Engineer: The target is the calcium/calmodulin-dependent protein kinase II association-domain domain-containing protein from Zetaproteobacteria.
Target sequence: MRYILLLVALFFSACTDLDKSQIDELLDQRNASISQKNIETYTDLLSQSYLDNAGHEAIKSMQHIFATFEKIEMVSRDRRIQINGKNHAICEQTYVLKVFSDNEWRKMVKREQLKFERENGHWKISSGL
Starting binder sequence: MTDEEALKIVQELFERNGEDSYEEILEIIEEFLDNPSVAKYLALMLYFNAPDASPEAYQEAIRIIEEAQ

Computed backbone of the complex, before any changes:
Amino acid sequence: MRYILLLVALFFSACTDLDKSQIDELLDQRNASISQKNIETYTDLLSQSYLDNAGHEAIKSMQHIFATFEKIEMVSRDRRIQINGKNHAICEQTYVLKVFSDNEWRKMVKREQLKFERENGHWKISSGL
Amino acid sequence: MTDEEALKIVQELFERNGEDSYEEILEIIEEFLDNPSVAKYLALMLYFNAPDASPEAYQEAIRIIEEAQ
């Protein structure tokens, strides 16, 4: 009995660690898509439910930002990921967005909250953009 | 102008005007048309910090800045 409960606890911890690692990778892909001005990759990170609602406005805004600035650098830090059951998660993080236009770099730093849902077996951003 | 000064201008504008700030945002940006780096930055800051920001407002601001060049 005691060893079965320990084994179950180890499997639960491994599943949660995998989910956090997958969300970390998703958010690194978001940073890279913005830095590379890759709107297709950026869009693929959003859930269909989000795209059917407010997500299209986020895409449209990001396209305009890509067109405005010659260079964009996006990084994030202080990432706090909380898995809320099998299909939901929240991340709070600080992003640093650097933009280059008219021979000058400028920087914005902001704390954000993003929500995630699992869609067809894959984590996707479901709100917060 | 510093990032902090730009953010303060944006915050004071939206506290004063709420949802009707679009035209006043454009008026503020028009004061910086001779410095497109600042004007574009203000447009970006307004978009990310305004409660009712829209892509159309941002796009209109950028259009005005670029036409002035």
């Amino acid at each position: 009995m005691r060893y079965i409960l320990l084994l179950v606890a180890l499997f639960f911890s491994a599943c949660t660690d995998l989910d956090k690692s997958q969300i970390d990778e998703l958010l690194d892909q978001r940073n890279a898509s913005i830095s590379q001005k890759n709107i297709e990759t950026y869009t693929d990170l959003l859930s269909q439910s989000y795209l059917d609602n407010a997500g299209h406005e986020a895409i449209k805004s990001m396209q305009h930002i890509f067109a405005t600035f010659e260079k964009i650098e996006m990084v994030s830090r202080d990432r706090r990921i909380q898995i809320n059951g099998k299909n939901h998660a929240i991340c709070e993080q600080t992003y640093v967005l650097k933009v280059f236009s008219d021979n000058e770099w400028r920087k914005m730093v902001k704390r954000e909250q993003l929500k995630f849902e699992r869609e067809n077996g894959h984590w996707k951003i479901s709100s917060g953009l | 102008m510093t990032d902090e000064e730009a953010l303060k201008i944006v915050q004071e504008l939206f506290e004063r005007n709420g949802e009707d700030s679009y035209e006043e945002i454009l008026e503020i940006i028009e004061e910086f048309l001779d410095n497109p780096s600042v004007a574009k930055y203000l447009a970006l800051m307004l978009y990310f910090n305004a409660p009712d920001a829209s892509p159309e407002a941002y796009q209109e601001a950028i259009r005005i800045i670029e036409e002035a060049q």
The structures and the binding outcomes discussed here are all computed; none comes from a laboratory measurement.

Engineer: Start with F48P/Q59E, one change on the binder's helix 3 and one on helix 4. Does the pair strengthen, weaken or preserve binding?

Analyst: It weakens binding badly, by this estimate, and the starting design remains the running best. There, F48 packs against the target's I65, L97 and M108, and its backbone hydrogen-bonds to K110. Q59 hydrogen-bonds to the target's H64. The mutant has no reliable predicted placement. Proline tends to disrupt helices, which may be the main harm, but Q59E isn't tested alone.

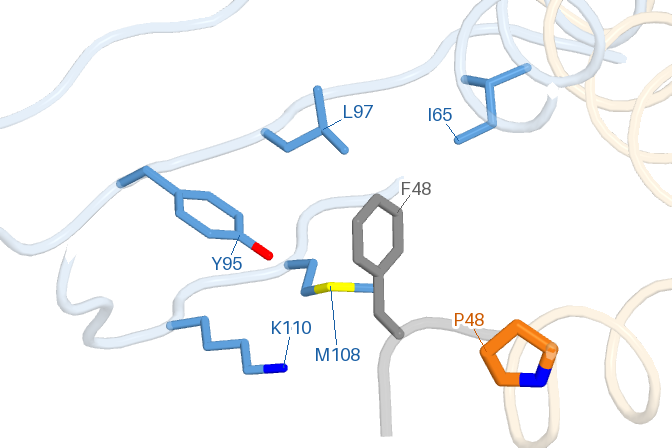
F48P laid onto the earlier design's pose, with the old side chain gray, the new one orange and target residues I65, Y95, L97, M108 and K110 blue. Here and below, any dashes link polar atoms that lie close in one sampled model; the text counts only contacts that most of the models share.

Engineer: Next is L44H, a single change on helix 3. Does it weaken or strengthen binding?

Analyst: Weakens, by a large predicted margin, so the running best stays. L44 sits among the target's I65, F69, V99 and M108, a largely greasy patch. With histidine, the model no longer settles on a dependable pose. A likely reason is polarity: histidine is a poorer match than leucine for nonpolar surroundings.

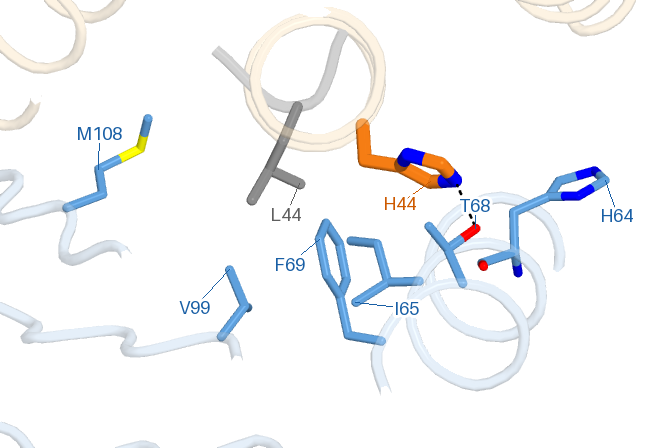
L44H beside target residues H64, I65, T68, F69, V99 and M108.

Engineer: Take K40Y/Y58R, on helices 3 and 4. Would it tighten or loosen the grip on the target?

Analyst: Loosen it, and severely, according to the predictions; the running best is unchanged. K40 forms a salt bridge with the target's D102, hydrogen-bonds to S101 and packs on T68 and F69. Y58 packs on H64 and I65 and hydrogen-bonds to T68. The mutant's pose is too uncertain to read new contacts. Tyrosine can't replace lysine's positive charge beside D102, a plausible part of the loss, though the two changes can't be separated.

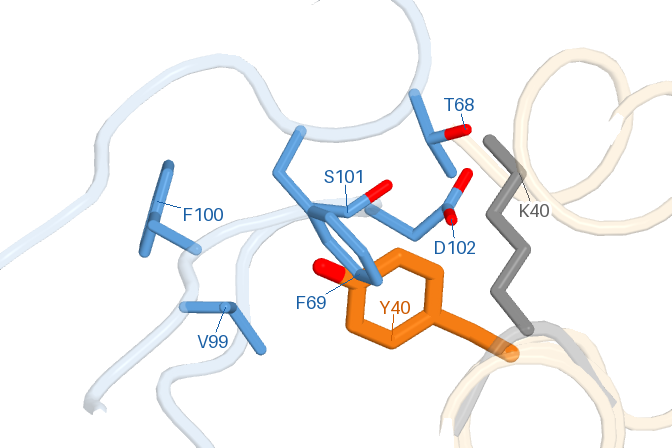
K40Y laid onto the earlier design's pose, near target residues T68, F69, V99, F100, S101 and D102.

Engineer: Now D3E/P55A, with position 3 on helix 1 and position 55 on helix 4. Which direction does the affinity move?

Analyst: Upward, by a large predicted margin, and this mutant becomes the running best. D3 has no steady target contact, whereas E3 forms a salt bridge with the target's R106, despite sitting close to the like-charged E104. P55 packs on E57 and S61; A55 packs on E57 and A58. The whole pose shifts too, with Y41 now reaching V99 and L44 reaching L97. Glutamate's longer side chain may help it reach R106, but nothing here shows which change matters more.

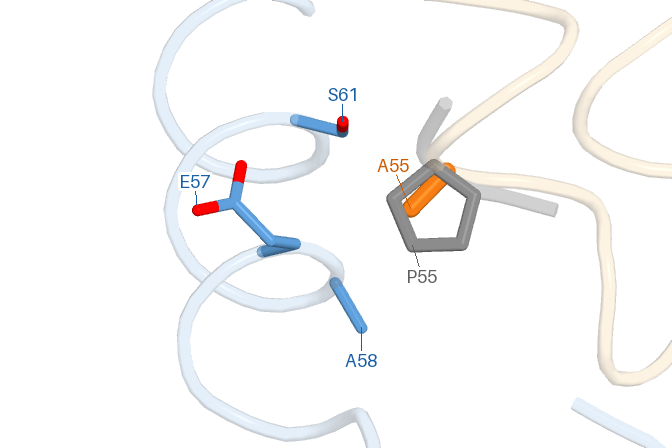
P55A, with the old binder laid onto the new pose, near target residues E57, A58 and S61.

Engineer: On that background, try Y47F/F48R, neighbors on helix 3. Does it sacrifice binding strength?

Analyst: Yes, strength is plainly sacrificed in the predictions, and the running best stays. Y47's side chain hydrogen-bonds to the backbone of the target's A58 and packs on S61, M62 and I65; F47 keeps only S61. F48 packs on M62, Y95, L97 and M108. R48 hydrogen-bonds to Y95 but keeps only M108 of F48's nonpolar partners, and it sits near R30. Placing a second positive charge near R30 probably costs something, though Y47F may contribute.

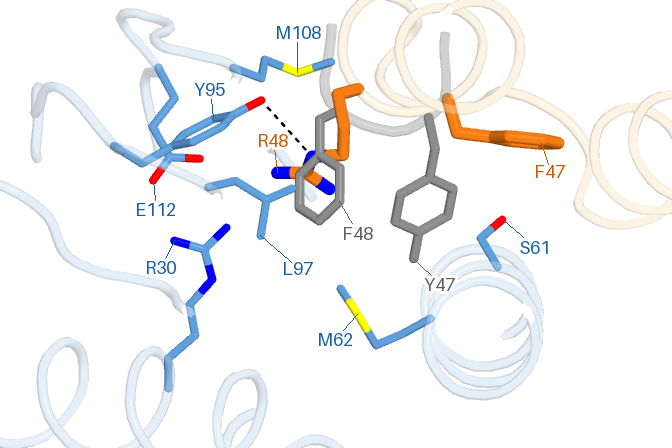
Y47F/F48R near target residues R30, S61, M62, Y95, L97, M108 and E112.

Engineer: What about I62D on helix 4: is binding strengthened, weakened or preserved?

Analyst: Weakened, by this estimate, so the running best is kept. I62 packs on the target's H64. D62 still does, and adds a hydrogen bond to it. That extra bond doesn't rescue the prediction. One inference is that a charged side chain suits this spot less well than a nonpolar one.

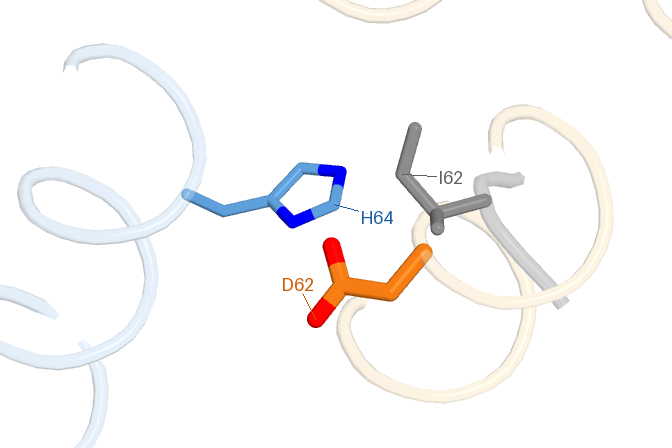
I62D beside target residue H64.

Engineer: Consider P51Y/Y58S, one change in the loop before helix 4 and one on that helix. Does it weaken or strengthen binding?

Analyst: Neither; the prediction holds about steady, and the running best isn't replaced. P51 packs on the target's G128, and Y51 adds L129. Y58 packs on S61, H64 and I65 and hydrogen-bonds to H64, while S58 has no steady contact. Perhaps the larger side chain at 51 offsets the smaller one at 58, but the pair can't settle that.

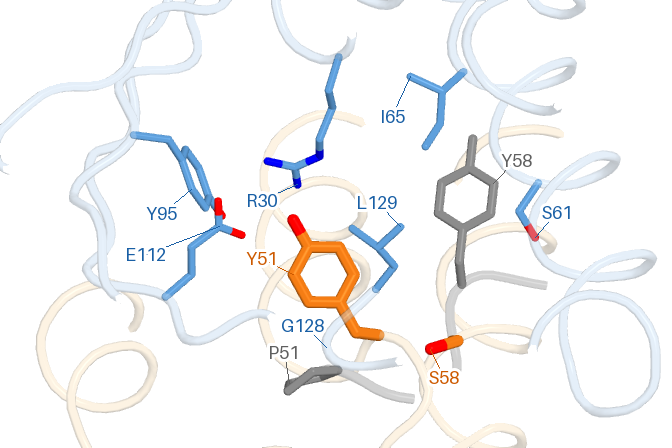
P51Y/Y58S near target residues R30, S61, I65, Y95, E112, G128 and L129.

Engineer: Back to position 62, with I62L. Does this change weaken or strengthen the grip?

Analyst: Weakens it, by a large predicted margin, so I62 stays in the running best. Both side chains are nonpolar, and both pack on the target's H64. Nearby, however, Y58 and E66 lose their hydrogen bonds to H64. Leucine branches at a different point from isoleucine, so shape may matter here, but the contacts don't fully explain so large a drop.

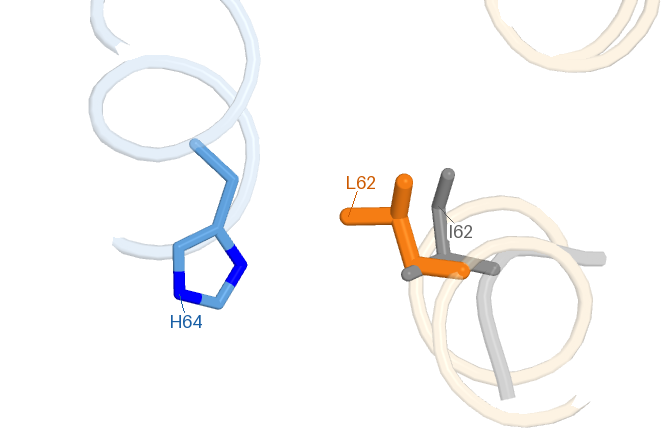
I62L beside target residue H64.

Engineer: Then K40Q/Y58L, again on helices 3 and 4. Which direction does the affinity move?

Analyst: Sharply downward, in the predictions, and the running best holds. K40 now packs on the target's T68, without its earlier salt bridge; Q40 touches T68 and F69. L58 keeps Y58's packing on S61, H64 and I65 but loses the hydrogen bond to H64. Leucine has no polar group to make that bond, a possible contributor, though the pair hides each change's share.

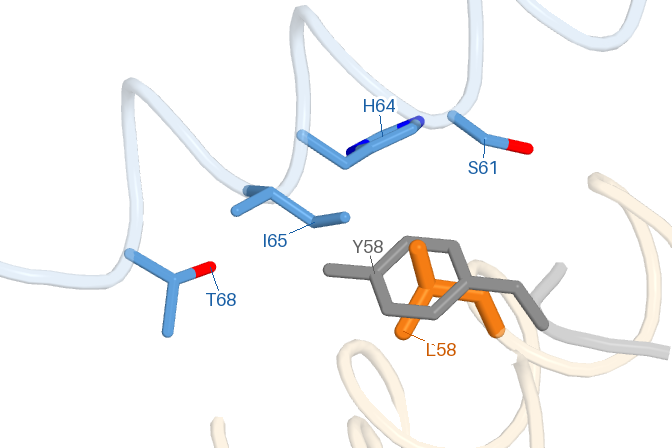
Y58L near target residues S61, H64, I65 and T68.

Engineer: Would L44I/F48V, both on helix 3, tighten or loosen the grip?

Analyst: Loosen it, heavily, by prediction; neither change is carried forward. L44 packs on the target's I65, F69, L97, V99 and M108, while F48 covers M62, Y95, L97 and M108. The mutant loses a dependable pose. Both replacements are nonpolar, so greasiness alone isn't enough. Valine is much smaller than phenylalanine and may leave space unfilled, but L44I could also be at fault.

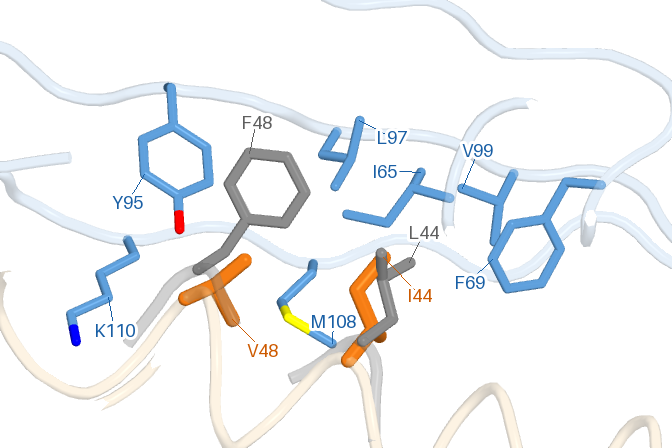
L44I/F48V near target residues I65, F69, Y95, L97, V99, M108 and K110.

Engineer: Does Y41E/Y58W, on helices 3 and 4, sacrifice binding strength?

Analyst: Yes, a great deal of it in the predictions, so the running best stays. Y41 packs on the target's V99, R106 and M108, and its side chain hydrogen-bonds to the backbone of K107 and M108. E41 gains a salt bridge with R106 but loses its contact with V99 and M108. W58 still packs on H64 and I65, without Y58's hydrogen bond to H64. An acid is a poor substitute for an aromatic ring against nonpolar neighbors, a likely but unisolated factor.

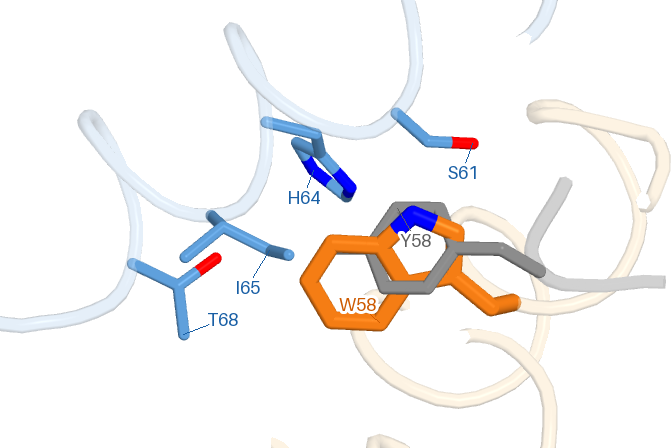
Y58W near target residues S61, H64, I65 and T68.

Engineer: Position 41 again, this time Y41F alone. Strengthened, weakened or preserved?

Analyst: Strengthened, by this estimate, and Y41F joins D3E and P55A in the running best. F41 gives up the hydrogen bonds to the target's K107 and M108 backbone but still packs on V99, R106 and K107. The inference is that the ring matters more here than the hydroxyl, which may cost something to bury.

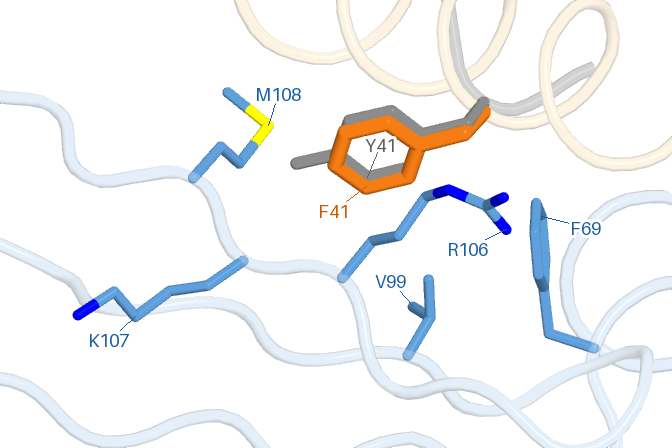
Y41F near target residues F69, V99, R106, K107 and M108.

Engineer: Does S37W/Y58P, on helices 3 and 4, weaken or strengthen binding?

Analyst: Weakens, by a large predicted margin; the running best is unchanged. S37 packs on the target's D102. W37 reaches much further, to F69, V99, S101, E104 and R106, with a hydrogen bond to E104. P58 loses all of Y58's steady contacts. More contacts at 37 evidently don't secure a better prediction. Proline within a helix is a plausible liability, but S37W may also do harm.

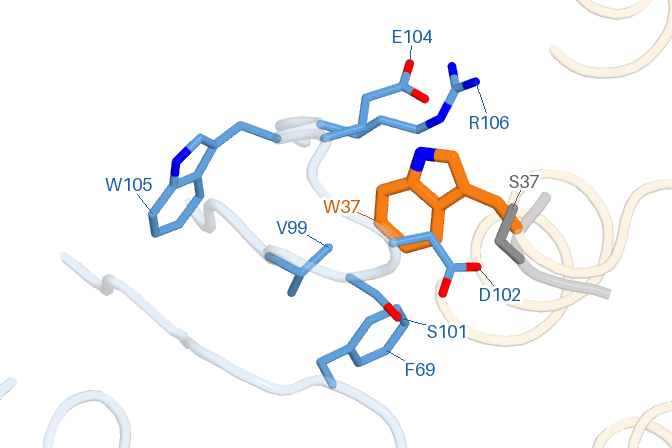
S37W near target residues F69, V99, S101, D102, E104, W105 and R106.

Engineer: Try S37L by itself. Would that tighten or loosen the grip?

Analyst: Loosen it, strongly, according to the predictions, so S37 is retained. L37 still packs on the target's D102, but F48's backbone loses its hydrogen bond to K110. A greasy side chain beside an acid is a poor chemical match, which may explain part of the drop.

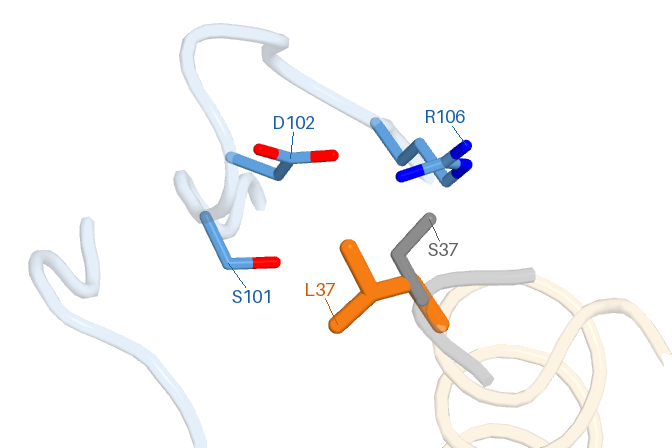
S37L near target residues S101, D102 and R106.

Engineer: Which direction does the affinity move with F48M/P51K, on helix 3 and in the following loop?

Analyst: Nowhere much; it's predicted to stay put, and the running best isn't replaced. M48 keeps F48's packing on the target's Y95, L97 and M108, but loses M62 and the backbone hydrogen bonds to Y95 and K110. At 51, both proline and lysine make only marginal contact. Methionine is long and nonpolar, so it may stand in for much of the phenylalanine.

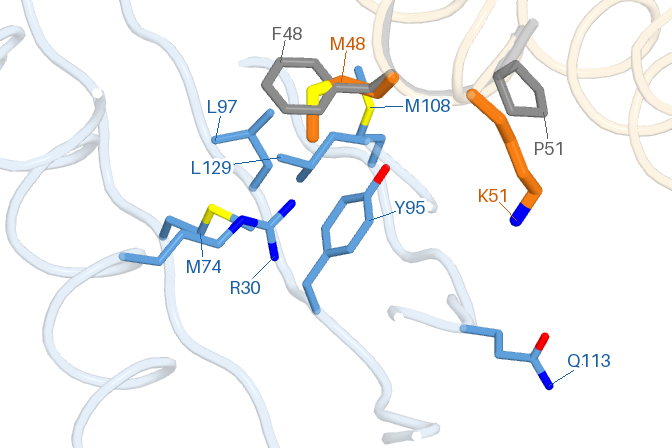
F48M/P51K near target residues R30, M74, Y95, L97, M108, Q113 and L129.

Engineer: Next, M45V/A68S, on helix 3 and near the end of helix 4. Does it sacrifice binding strength?

Analyst: No, strength improves in the predictions, and both changes enter the running best. V45 packs on the target's M108, just as M45 does, and position 68 has no steady contact before or after. S37 gains a hydrogen bond to D102, while L44 loses I65 and V99. These contacts don't clearly explain the gain, and neither change can be credited alone.

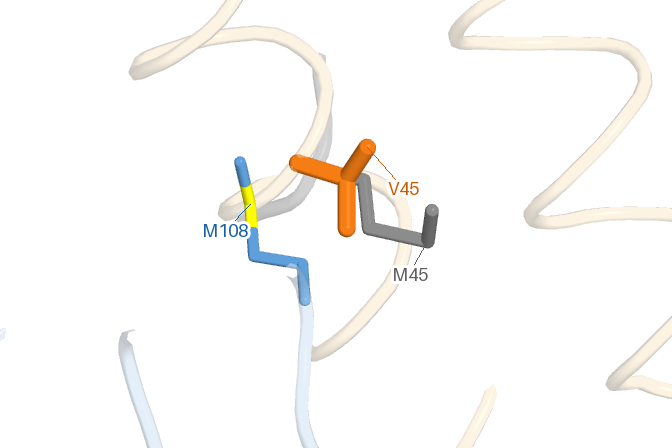
M45V beside target residue M108.

Engineer: And L7K/F48L, on helices 1 and 3: does it weaken or strengthen the grip?

Analyst: Weakens it, by a large predicted margin; the running best stands. L7 only grazes the target's K107 and M108, while K7 hydrogen-bonds to the backbone of K107. L48 keeps M108 and the backbone bond to K110 but loses M62, Y95 and L97. Leucine is smaller than phenylalanine and has no ring, a plausible reason, though L7K is not ruled out.

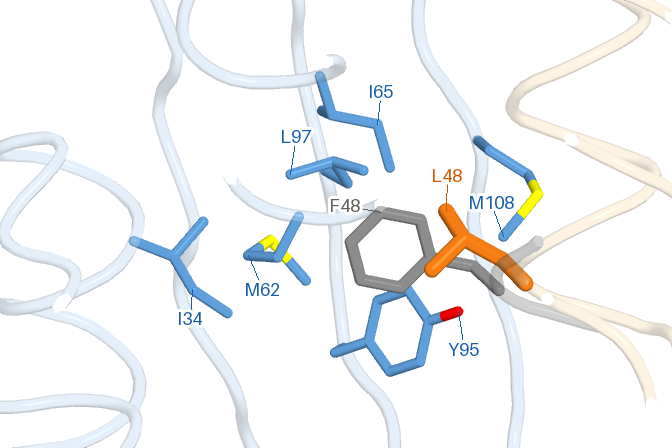
F48L near target residues I34, M62, I65, Y95, L97 and M108.

Engineer: Which design finishes on top?

Analyst: The one carrying D3E, P55A, Y41F, M45V and A68S, predicted to bind far better than the start.
Final binder sequence: MTEEEALKIVQELFERNGEDSYEEILEIIEEFLDNPSVAKFLALVLYFNAPDASAEAYQEAIRIIEESQ

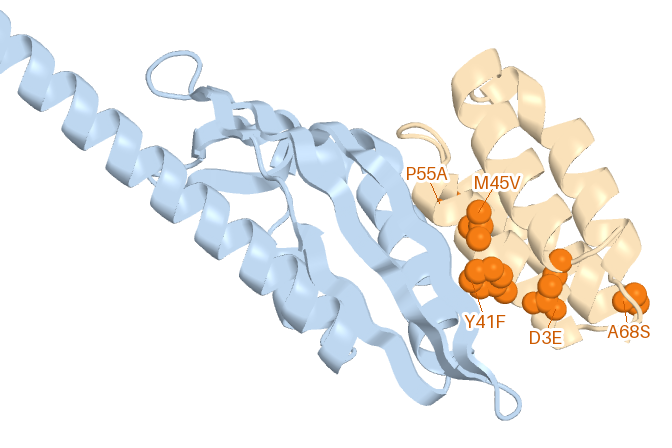
The whole final complex, with the target pale blue, the binder pale orange and the side chains that differ from the start as orange spheres.

Engineer: So what does this target want from a binder?

Analyst: The predictions favor a helix 3 that presents nonpolar side chains to the target's I65, L97, V99 and M108. Position 48 favors a large one: phenylalanine serves well, and methionine holds up alongside P51K. Proline, arginine, valine and leucine all appear in losing pairs. Position 44 favors leucine; histidine alone is heavily penalized, and isoleucine fails alongside F48V. Position 41 favors an aromatic ring without the hydroxyl, while glutamate there appears in a losing pair.

Engineer: And around those positions?

Analyst: At 37, beside D102, small and polar is the safer choice, since leucine alone fares badly. At 62, against H64, keep isoleucine: both aspartate and leucine lose on their own. Lysine at 40 is worth keeping, though its replacements were tested only in pairs. Tyrosine at 58 makes good contacts, yet serine is tolerated alongside P51Y, so its importance is unsettled. E3 offers a salt bridge to R106, but its benefit can't be separated from P55A's.

Engineer: What should a designer avoid?

Analyst: Avoid proline within the helices, and charge or extra polarity in the nonpolar patch. Don't judge a change by contacts gained, either: I62D and Y41E/Y58W add polar contacts with the target and are still predicted to bind worse, while Y41F loses hydrogen bonds and is predicted to bind better.